# Fitting a helical minibinder to a Pedobacter DUF2384 protein

Let us begin with a phenylalanine, the only one in a target site that mixed greasy side chains with polar and charged ones. It belonged to a DUF2384 domain-containing protein from Pedobacter, and the partner under design was a 73-residue minibinder. Every structure and every change in binding described here was predicted by computation, and none was measured.

The target sequence: MGVKETSSLKNHDLIFDIKASVLTGTNFDKIDAVKRGISKAALVTFKKAINLDYDHFANILGTTKTTLHKKQDNEVFNASISEKAIALMEVYNYGYKVFEDREKFNRWIQSNNRALGNRVPLDVMDTIFGIDEVKNIITRIEHGVYS

The starting binder: SVPQYEFLKDMLDTLIEVIKKKIQEAKKERKKGNTKKADKIIKSLKNLVQDAEDIESAAERARKEVEAAEAAQ

This is the structural model for those sequences.
């Protein structure tokens, strides 16, 4: 049901010319997506797909559970929240590729990590510095350098 | 990879369900004569539809990568 029904959605009256997605696009595509804003529906579907509780999710995005719940499904978040959401999506997409196992990556990103001074990777990702460091660790794992 | 495809597919399926629900809501409002409200709902769908199209494109690329990797073995 999934892919063919999504293709039929192209018959609806679309006004936006939006470039290819945050998940596979260039940095310019991500800039455009941030300025457009990520919809609540997309954000919630992402949260469900990575099996993360709302409190952690809201904290990483720099917001509150209440703020997330107030939005309607079609409403978009500001640039700050959207940028963090896009960066988090990238980390998960990359982590799933490298670990080749969703549950293994989910456990890893939520567990204490010596490369982060015994911090939890997910908990440092509320900053761009933490996101970069988590990406670096995943890259070392990909290339066989233990972290 | 298969885990990437499964992740993207889960997101896509959930988002399509949300879109379908909004379309039905708009249809109900139009039957009530609330044409302005129905039009507002349809206009608001464009962000969701764009997100779904982006995810679908990413999922299709991930699926093709899996098929190519299997064929090369």
């Amino acid at each position: 049901m999934g892919v063919k029904e999504t293709s039929s959605l192209k018959n609806h009256d679309l006004i936006f010319d939006i470039k290819a997605s945050v998940l596979t696009g260039t940095n310019f595509d991500k800039i455009d997506a941030v300025k457009r804003g990520i919809s609540k529906a997309a954000l919630v579907t992402f949260k469900k797909a990575i099996n993360l509780d709302y409190d952690h999710f809201a904290n990483i995005l720099g917001t509150t559970k209440t703020t997330l719940h107030k939005k309607q499904d079609n409403e978009v978040f500001n640039a700050s929240i959207s940028e963090k959401a896009i960066a988090l999506m990238e980390v998960y997409n990359y982590g799933y590729k490298v670990f080749e196992d969703r549950e293994k990556f989910n456990r890893w990103i939520q567990s204490n990590n010596r490369a982060l001074g015994n911090r939890v990777p997910l908990d440092v990702m509320d900053t761009i510095f933490g996101i970069d460091e988590v990406k670096n660790i995943i890259t070392r794992i990909e290339h066989g350098v233990y972290s | 990879s298969v885990p990437q495809y499964e992740f993207l597919k889960d997101m896509l399926d959930t988002l399509i369900e949300v879109i379908k629900k909004k379309i039905q809501e708009a249809k109900k409002e139009r039957k009530k004569g609330n044409t302005k409200k129905a039009d507002k709902i349809i206009k608001s769908l464009k962000n969701l539809v764009q997100d779904a199209e982006d995810i679908e494109s990413a999922a299709e690329r991930a699926r093709k990568e899996v098929e190519a990797a299997e064929a090369a073995q």

Each mutant carried one substitution in the current lead, meaning the best binder up to that point.

## 1. p.Leu48Thr

We start in helix 2, where Leu48 became threonine. The starting design had no reliable bound pose, so the leucine had no assignable partners. The substitution was computed to be roughly neutral. The pose remained uncertain, and the starting design stayed the current lead.

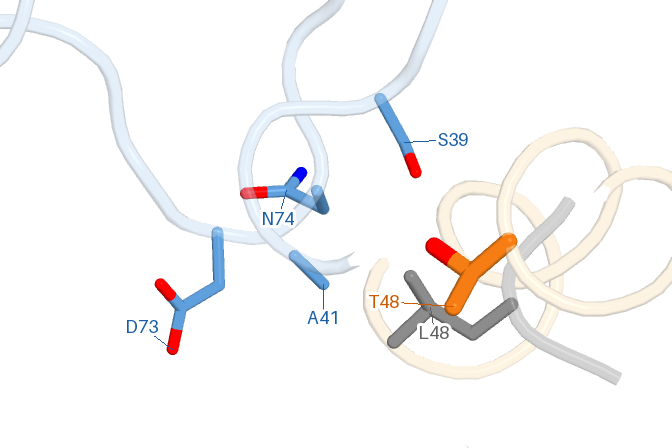
The site of p.Leu48Thr, with the old side chain in gray, the new one in orange, and target Ser39, Ala41, Asp73 and Asn74 in blue. Here and below, any dashes link polar atoms that lie close in one sampled model; some don't hold up in repeat predictions, and the text doesn't count them.

## 2. p.Phe7Glu

In helix 1, glutamate replaced Phe7, whose partners were likewise unknown. This was computed to be unfavorable. An aromatic ring had been traded for a charge, but with neither design reliably placed, no contact could explain the result.

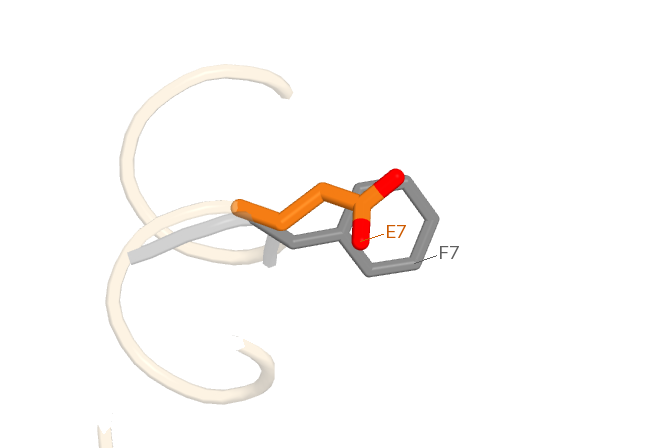
A view of p.Phe7Glu, the old binder laid onto the new pose, with no target residue near enough to draw.

## 3. p.Lys20Ala

Lys20, another helix 1 residue without assignable contacts, was trimmed to alanine. Predicted binding was about the same, and the current lead stood. The alanine made no consistent contact with the target.

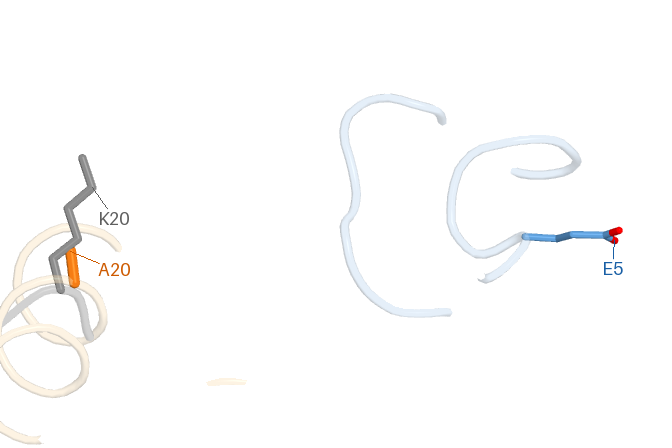
The site of p.Lys20Ala, with target Glu5.

## 4. p.Asp54Met

Methionine took the place of Asp54 in helix 2, whose surroundings on the target were undefined. The substitution was computed to be favorable, and this mutant became the current lead. The binder now had a credible pose, with Met54 against target Val22. A flexible, nonpolar chain probably suited that valine better than a carboxylate did.

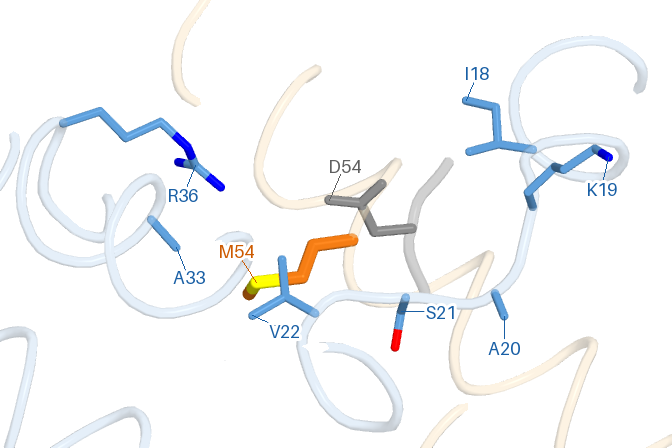
The site of p.Asp54Met, with target residues including Ile18, Val22, Ala33 and Arg36.

## 5. p.Phe7Ile

With a pose in hand, we could see binder Phe7 nestled among target Phe46, Ala49, Ile50, Asn93, Tyr96 and Arg102. Changing it to isoleucine was computed to be strongly unfavorable. The mutant could no longer be placed reliably. Hydrophobicity alone was apparently insufficient, and isoleucine, like glutamate earlier, lacked the broad, flat ring.

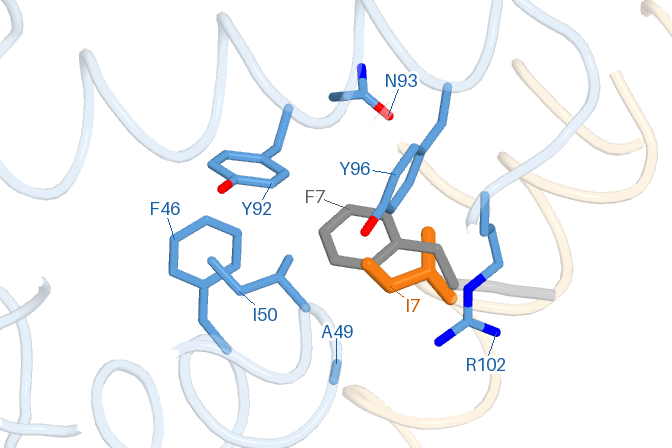
A view of p.Phe7Ile among target residues including Phe46, Ala49, Ile50 and Tyr96.

## 6. p.Asp51Asn

Asp51 in helix 2 formed a salt bridge with target Arg36, hydrogen-bonded to the backbone and side chain of target Ser39, and rested on target Ala42. Its replacement by asparagine was computed to be unfavorable. Asn51 kept Ala42 and the Ser39 side chain, but lost the salt bridge and backbone bond. The pose moved, and binder Gln50 also left Arg36. The missing charge was a likely cause.

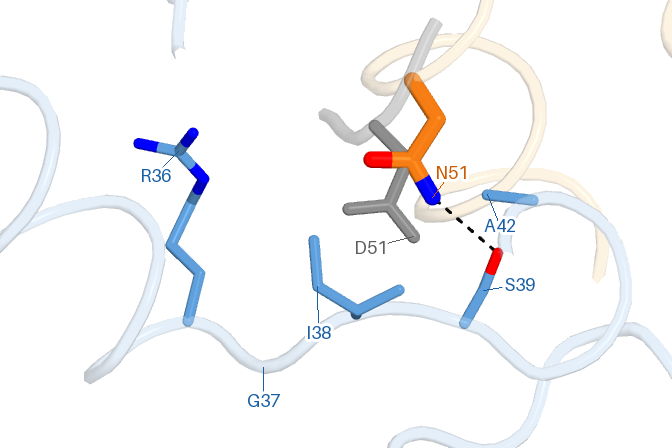
The site of p.Asp51Asn, with target Arg36, Ser39 and Ala42.

## 7. p.Leu8Phe

Leu8 in helix 1 only grazed target Leu23 and Asn93. Phenylalanine here was computed to be favorable and was carried forward. The ring lay against Asn93, perhaps covering surface the leucine could hardly reach. The pose also shifted, costing binder Pro3, Gln4 and Phe7 some packing, so the contacts explained the gain only in part.

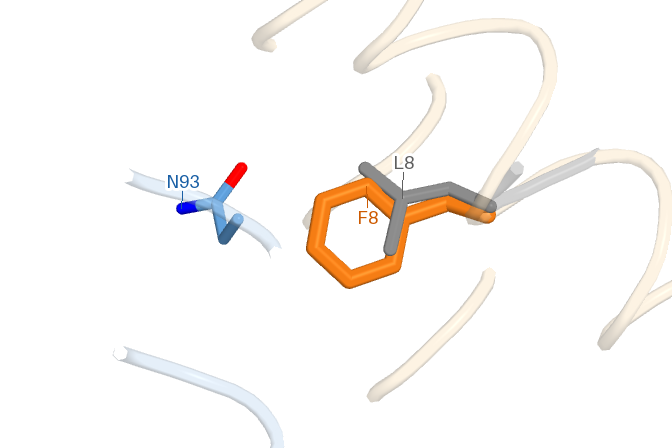
A view of p.Leu8Phe beside target Asn93, the old binder laid onto the new pose.

## 8. p.Asp51Asn

In the new current lead, Asp51 still held target Arg36, Ser39 and Ala42, and it again became asparagine. Once more the change was computed to be unfavorable. In a shifted pose, Asn51 hydrogen-bonded to target Ser39 and the Gly37 backbone, and touched Ile38 and Ala42. Those interactions seemingly could not make up for the salt bridge.

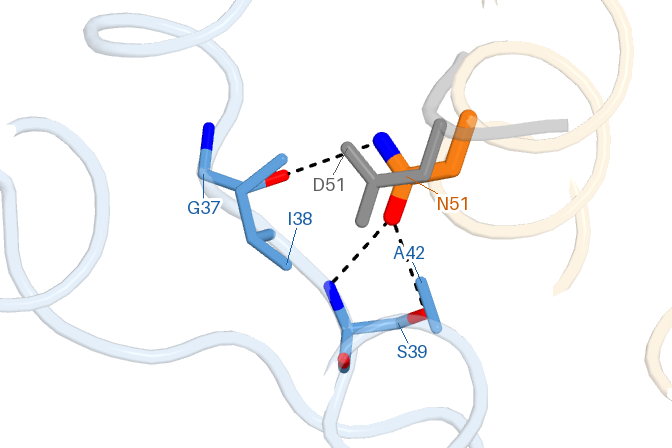
An overlay for p.Asp51Asn on the new pose, with target Gly37, Ile38, Ser39 and Ala42.

## 9. p.Glu6Trp

Tryptophan replaced Glu6, a helix 1 residue that just brushed target Arg102. The computed effect was highly unfavorable, and no dependable pose remained. So faint a contact hardly explained the loss, although added bulk or a lost attraction to the arginine may have contributed.

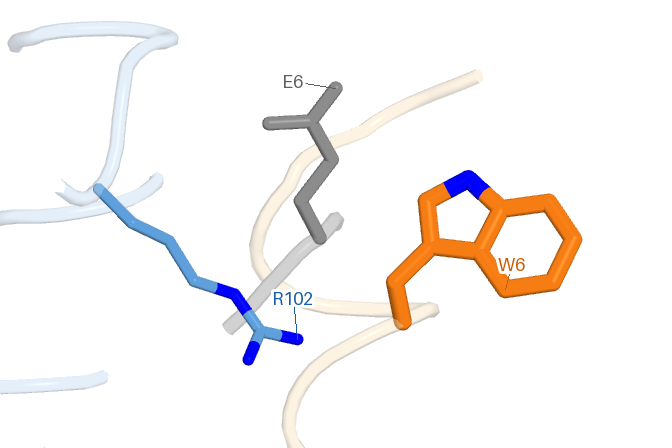
The site of p.Glu6Trp, with target Arg102.

## 10. p.Leu15Ser

Further along helix 1, Leu15 covered target Ala41 and Ala42. Serine in its place was computed to be strongly unfavorable, leaving the binder without a clear placement. Alanines present a shallow nonpolar surface, which a short, polar side chain was probably unable to cover.

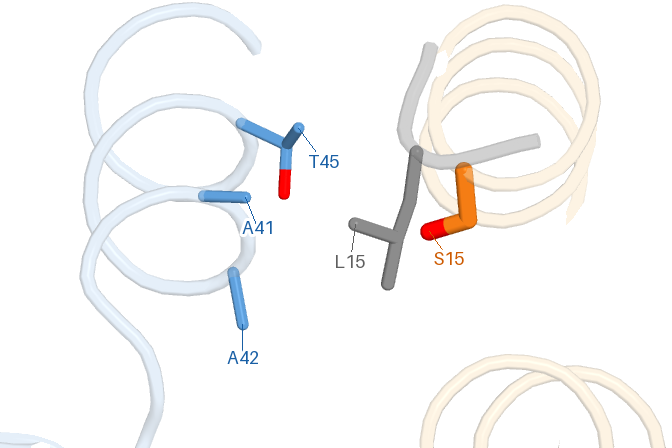
A view of p.Leu15Ser, the mutant laid onto the earlier pose, with target Ala41, Ala42 and Thr45.

## 11. p.Met11Leu

Met11 in helix 1, which reached target Phe46 and Met89, became leucine. This was computed to be very unfavorable. The binder shifted, and Leu11 touched target Thr45, Phe46 and Ala49 but missed Met89. Methionine's longer, unbranched chain may have reached where leucine could not.

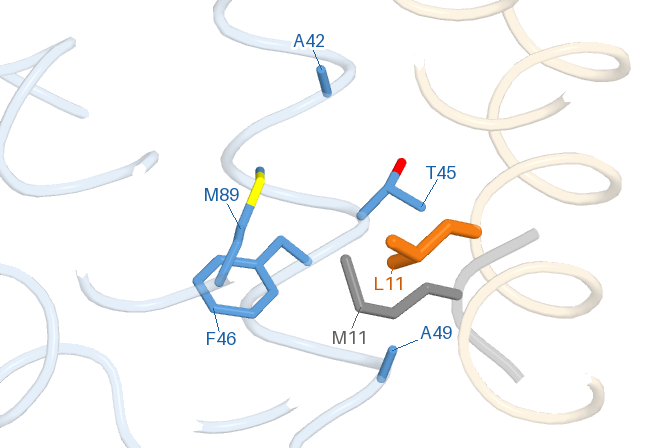
The site of p.Met11Leu, with target Thr45, Phe46, Ala49 and Met89.

## 12. p.Glu53Ser

Glu53 in helix 2 made only glancing contact with target Val22. Its substitution by serine was computed to be favorable, giving a new current lead. The pose moved, yet Ser53 had no stable partner on the target. Its contacts did not explain the gain, which may have been indirect.

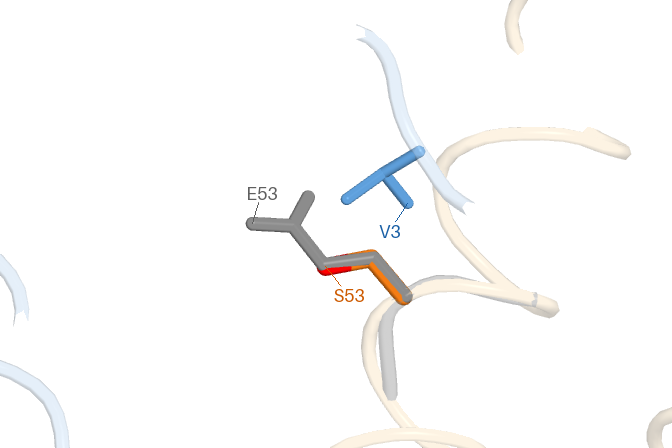
An overlay for p.Glu53Ser on the new pose, with target Val3.

## 13. p.Asp51Asn

With Ser53 in place, asparagine again replaced Asp51, which had retained target Arg36, Ser39 and Ala42. This time it was computed to be strongly unfavorable. Asn51 kept its Ser39 bonds and touched target Ile38 and Ala42, while the shifted binder lost the bond from its Asn47 to the target Asn74 backbone. In every background the amide had forfeited the Arg36 salt bridge, which pointed to charge as the key.

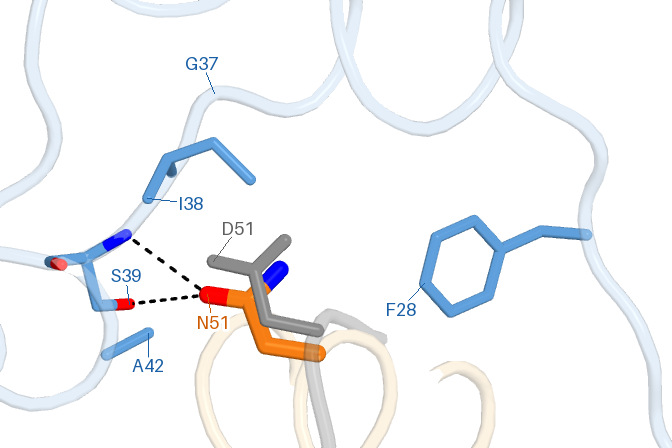
An overlay for p.Asp51Asn on the new pose, with target residues including Ile38, Ser39 and Ala42.

## 14. p.Ser44Gly

Ser44 in helix 2 sat against target Asn74. Glycine there was computed to be essentially neutral, and serine was retained. Gly44 scarcely reached Asn74, suggesting that the serine's contact contributed little.

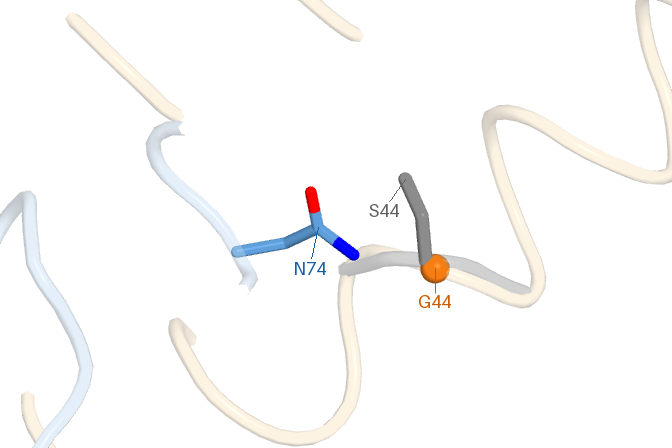
An overlay for p.Ser44Gly on the new pose, with target Asn74.

## 15. p.Leu15Ile

We return to binder Leu15, over target Ala41 and Ala42, now exchanged for isoleucine. The exchange was computed to be unfavorable. Ile15 touched the same alanines and binder Leu48 gained Ala41, so the contacts gave no clear reason. Isoleucine branches nearer the backbone, which may have suited the helix or the surface less well.

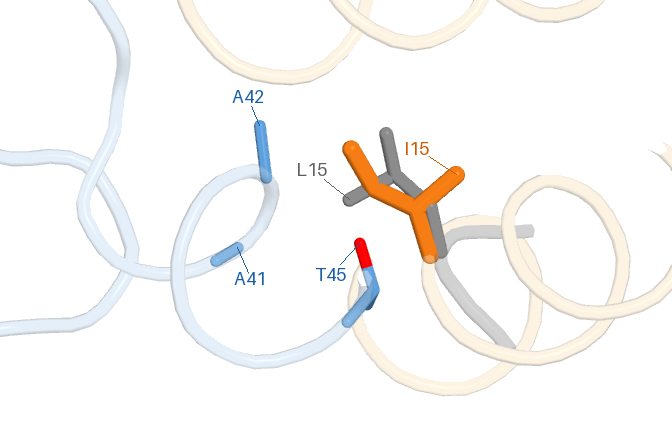
The site of p.Leu15Ile, with target Ala41, Ala42 and Thr45.

## 16. p.Ser44Phe

Binder Ser44, still beside target Asn74, became phenylalanine. The result was computed to be highly unfavorable. The ring met target Asp73 and Asn74, but the pose shifted: binder Pro3, Val18 and Asn47 lost their holds on target Tyr96, Asp73 and the Asn74 backbone, respectively. Since glycine had been tolerated, bulk was the probable problem.

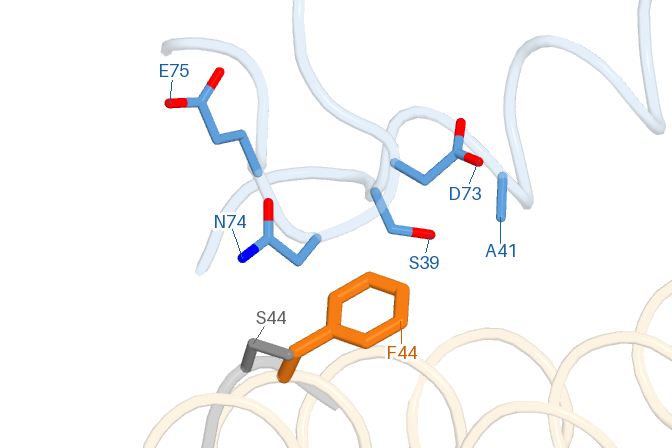
An overlay for p.Ser44Phe on the new pose, with target residues including Asp73, Asn74 and Glu75.

## 17. p.Ser53Leu

Leucine replaced binder Ser53, which had no lasting target contact. Computed binding was little changed, so the current lead kept its serine. Leu53 did reach target Ile18, without evident benefit. As serine and leucine fared alike, the earlier gain here may have come from removing glutamate.

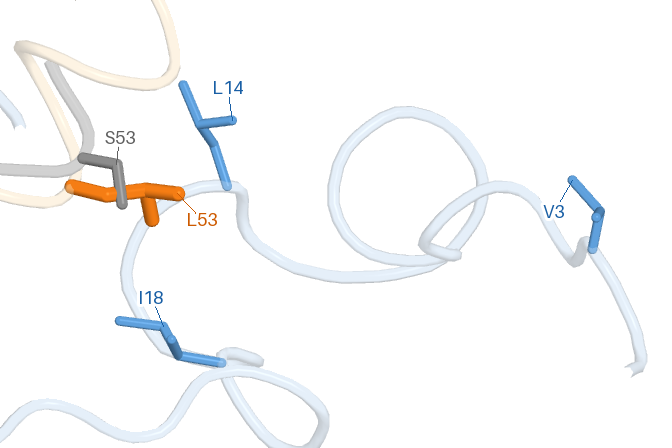
The site of p.Ser53Leu, with target Val3, Leu14 and Ile18.

## 18. p.Thr14Asp

Thr14 in helix 1 leaned on target Thr45. Aspartate at this position was computed to be favorable and joined the current lead. Asp14 preserved that contact and added a salt bridge to target Lys48. The benefit plausibly came from gaining a charge pair while giving up no packing.

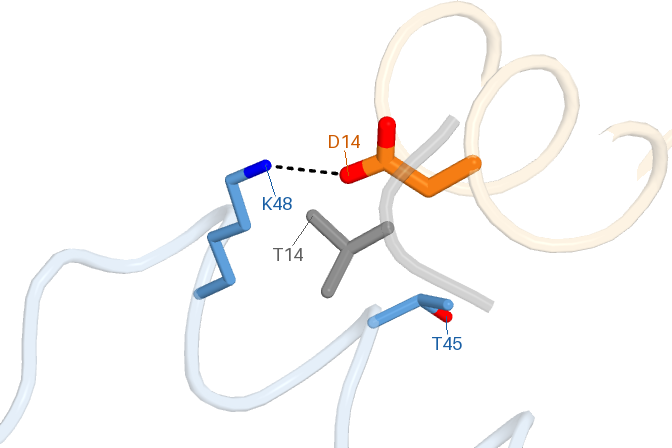
The site of p.Thr14Asp, with target Thr45 and Lys48.

## 19. p.Gln4Ile

Near the start of helix 1, Gln4 hydrogen-bonded to the backbone and side chain of target Asn93 and lay along target Tyr96 and Lys97. Isoleucine there was computed to be strongly unfavorable. Ile4 merely touched Asn93, and in the altered pose binder Pro3, Phe7 and Met11 parted from target Tyr96, Tyr92 and Thr45, respectively. The glutamine's amide had probably pinned this end of the helix.

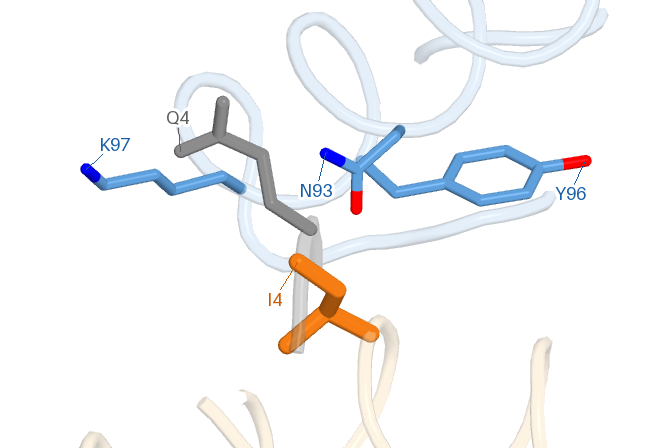
The site of p.Gln4Ile, with target Asn93, Tyr96 and Lys97.

## The resulting design and what the target wanted

The best design overall was mutant 18, which combined p.Asp54Met, p.Leu8Phe, p.Glu53Ser and p.Thr14Asp. Its predicted binding was far better than that of the starting design, and its interface was modelled with confidence.

Its sequence: SVPQYEFFKDMLDDLIEVIKKKIQEAKKERKKGNTKKADKIIKSLKNLVQDASMIESAAERARKEVEAAEAAQ

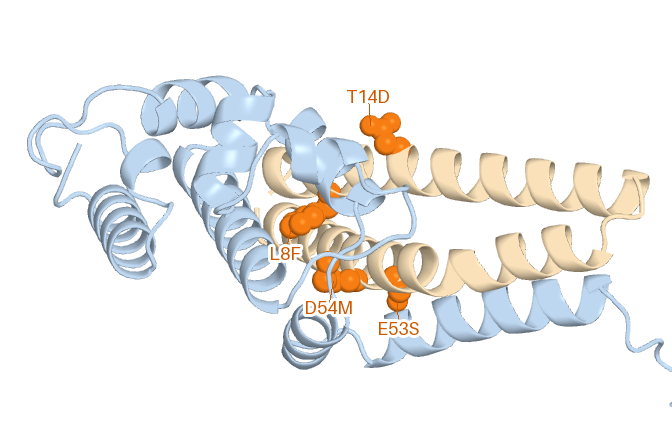
The whole final complex, with the target in pale blue, the binder in pale orange, and side chains that differ from the start as orange spheres.

So what should we take away? Along binder helix 1, the predictions favored nonpolar side chains of particular shapes: an aromatic Phe7 among target Phe46, Ala49, Ile50, Tyr92 and Tyr96, a slender Met11 reaching target Met89, Leu15 over target Ala41 and Ala42, and Phe8 against target Asn93. Polar contacts framed this core. Binder Gln4 hydrogen-bonded to Asn93, while binder Asp14 and the untested Asp10 paired with target Lys48 and Arg102, respectively.

On helix 2, they favored a carboxylate at position 51, facing target Arg36 and Ser39, and a small residue at 44, beside the target's Asn74 loop. Binder Asn47 and Gln50 added hydrogen bonds to Asn74 and Arg36, though neither was varied. Uncharged residues were preferred to the original acids at binder positions 53 and 54, even though neither was among the final interface contacts.

The predictions argued against neutralizing binder Asp51, removing the amide of Gln4, or placing a bulky ring at 6 or 44. They also argued against treating hydrophobic residues as interchangeable, since at binder positions 7, 11 and 15 even a nonpolar replacement was computed to be unfavorable.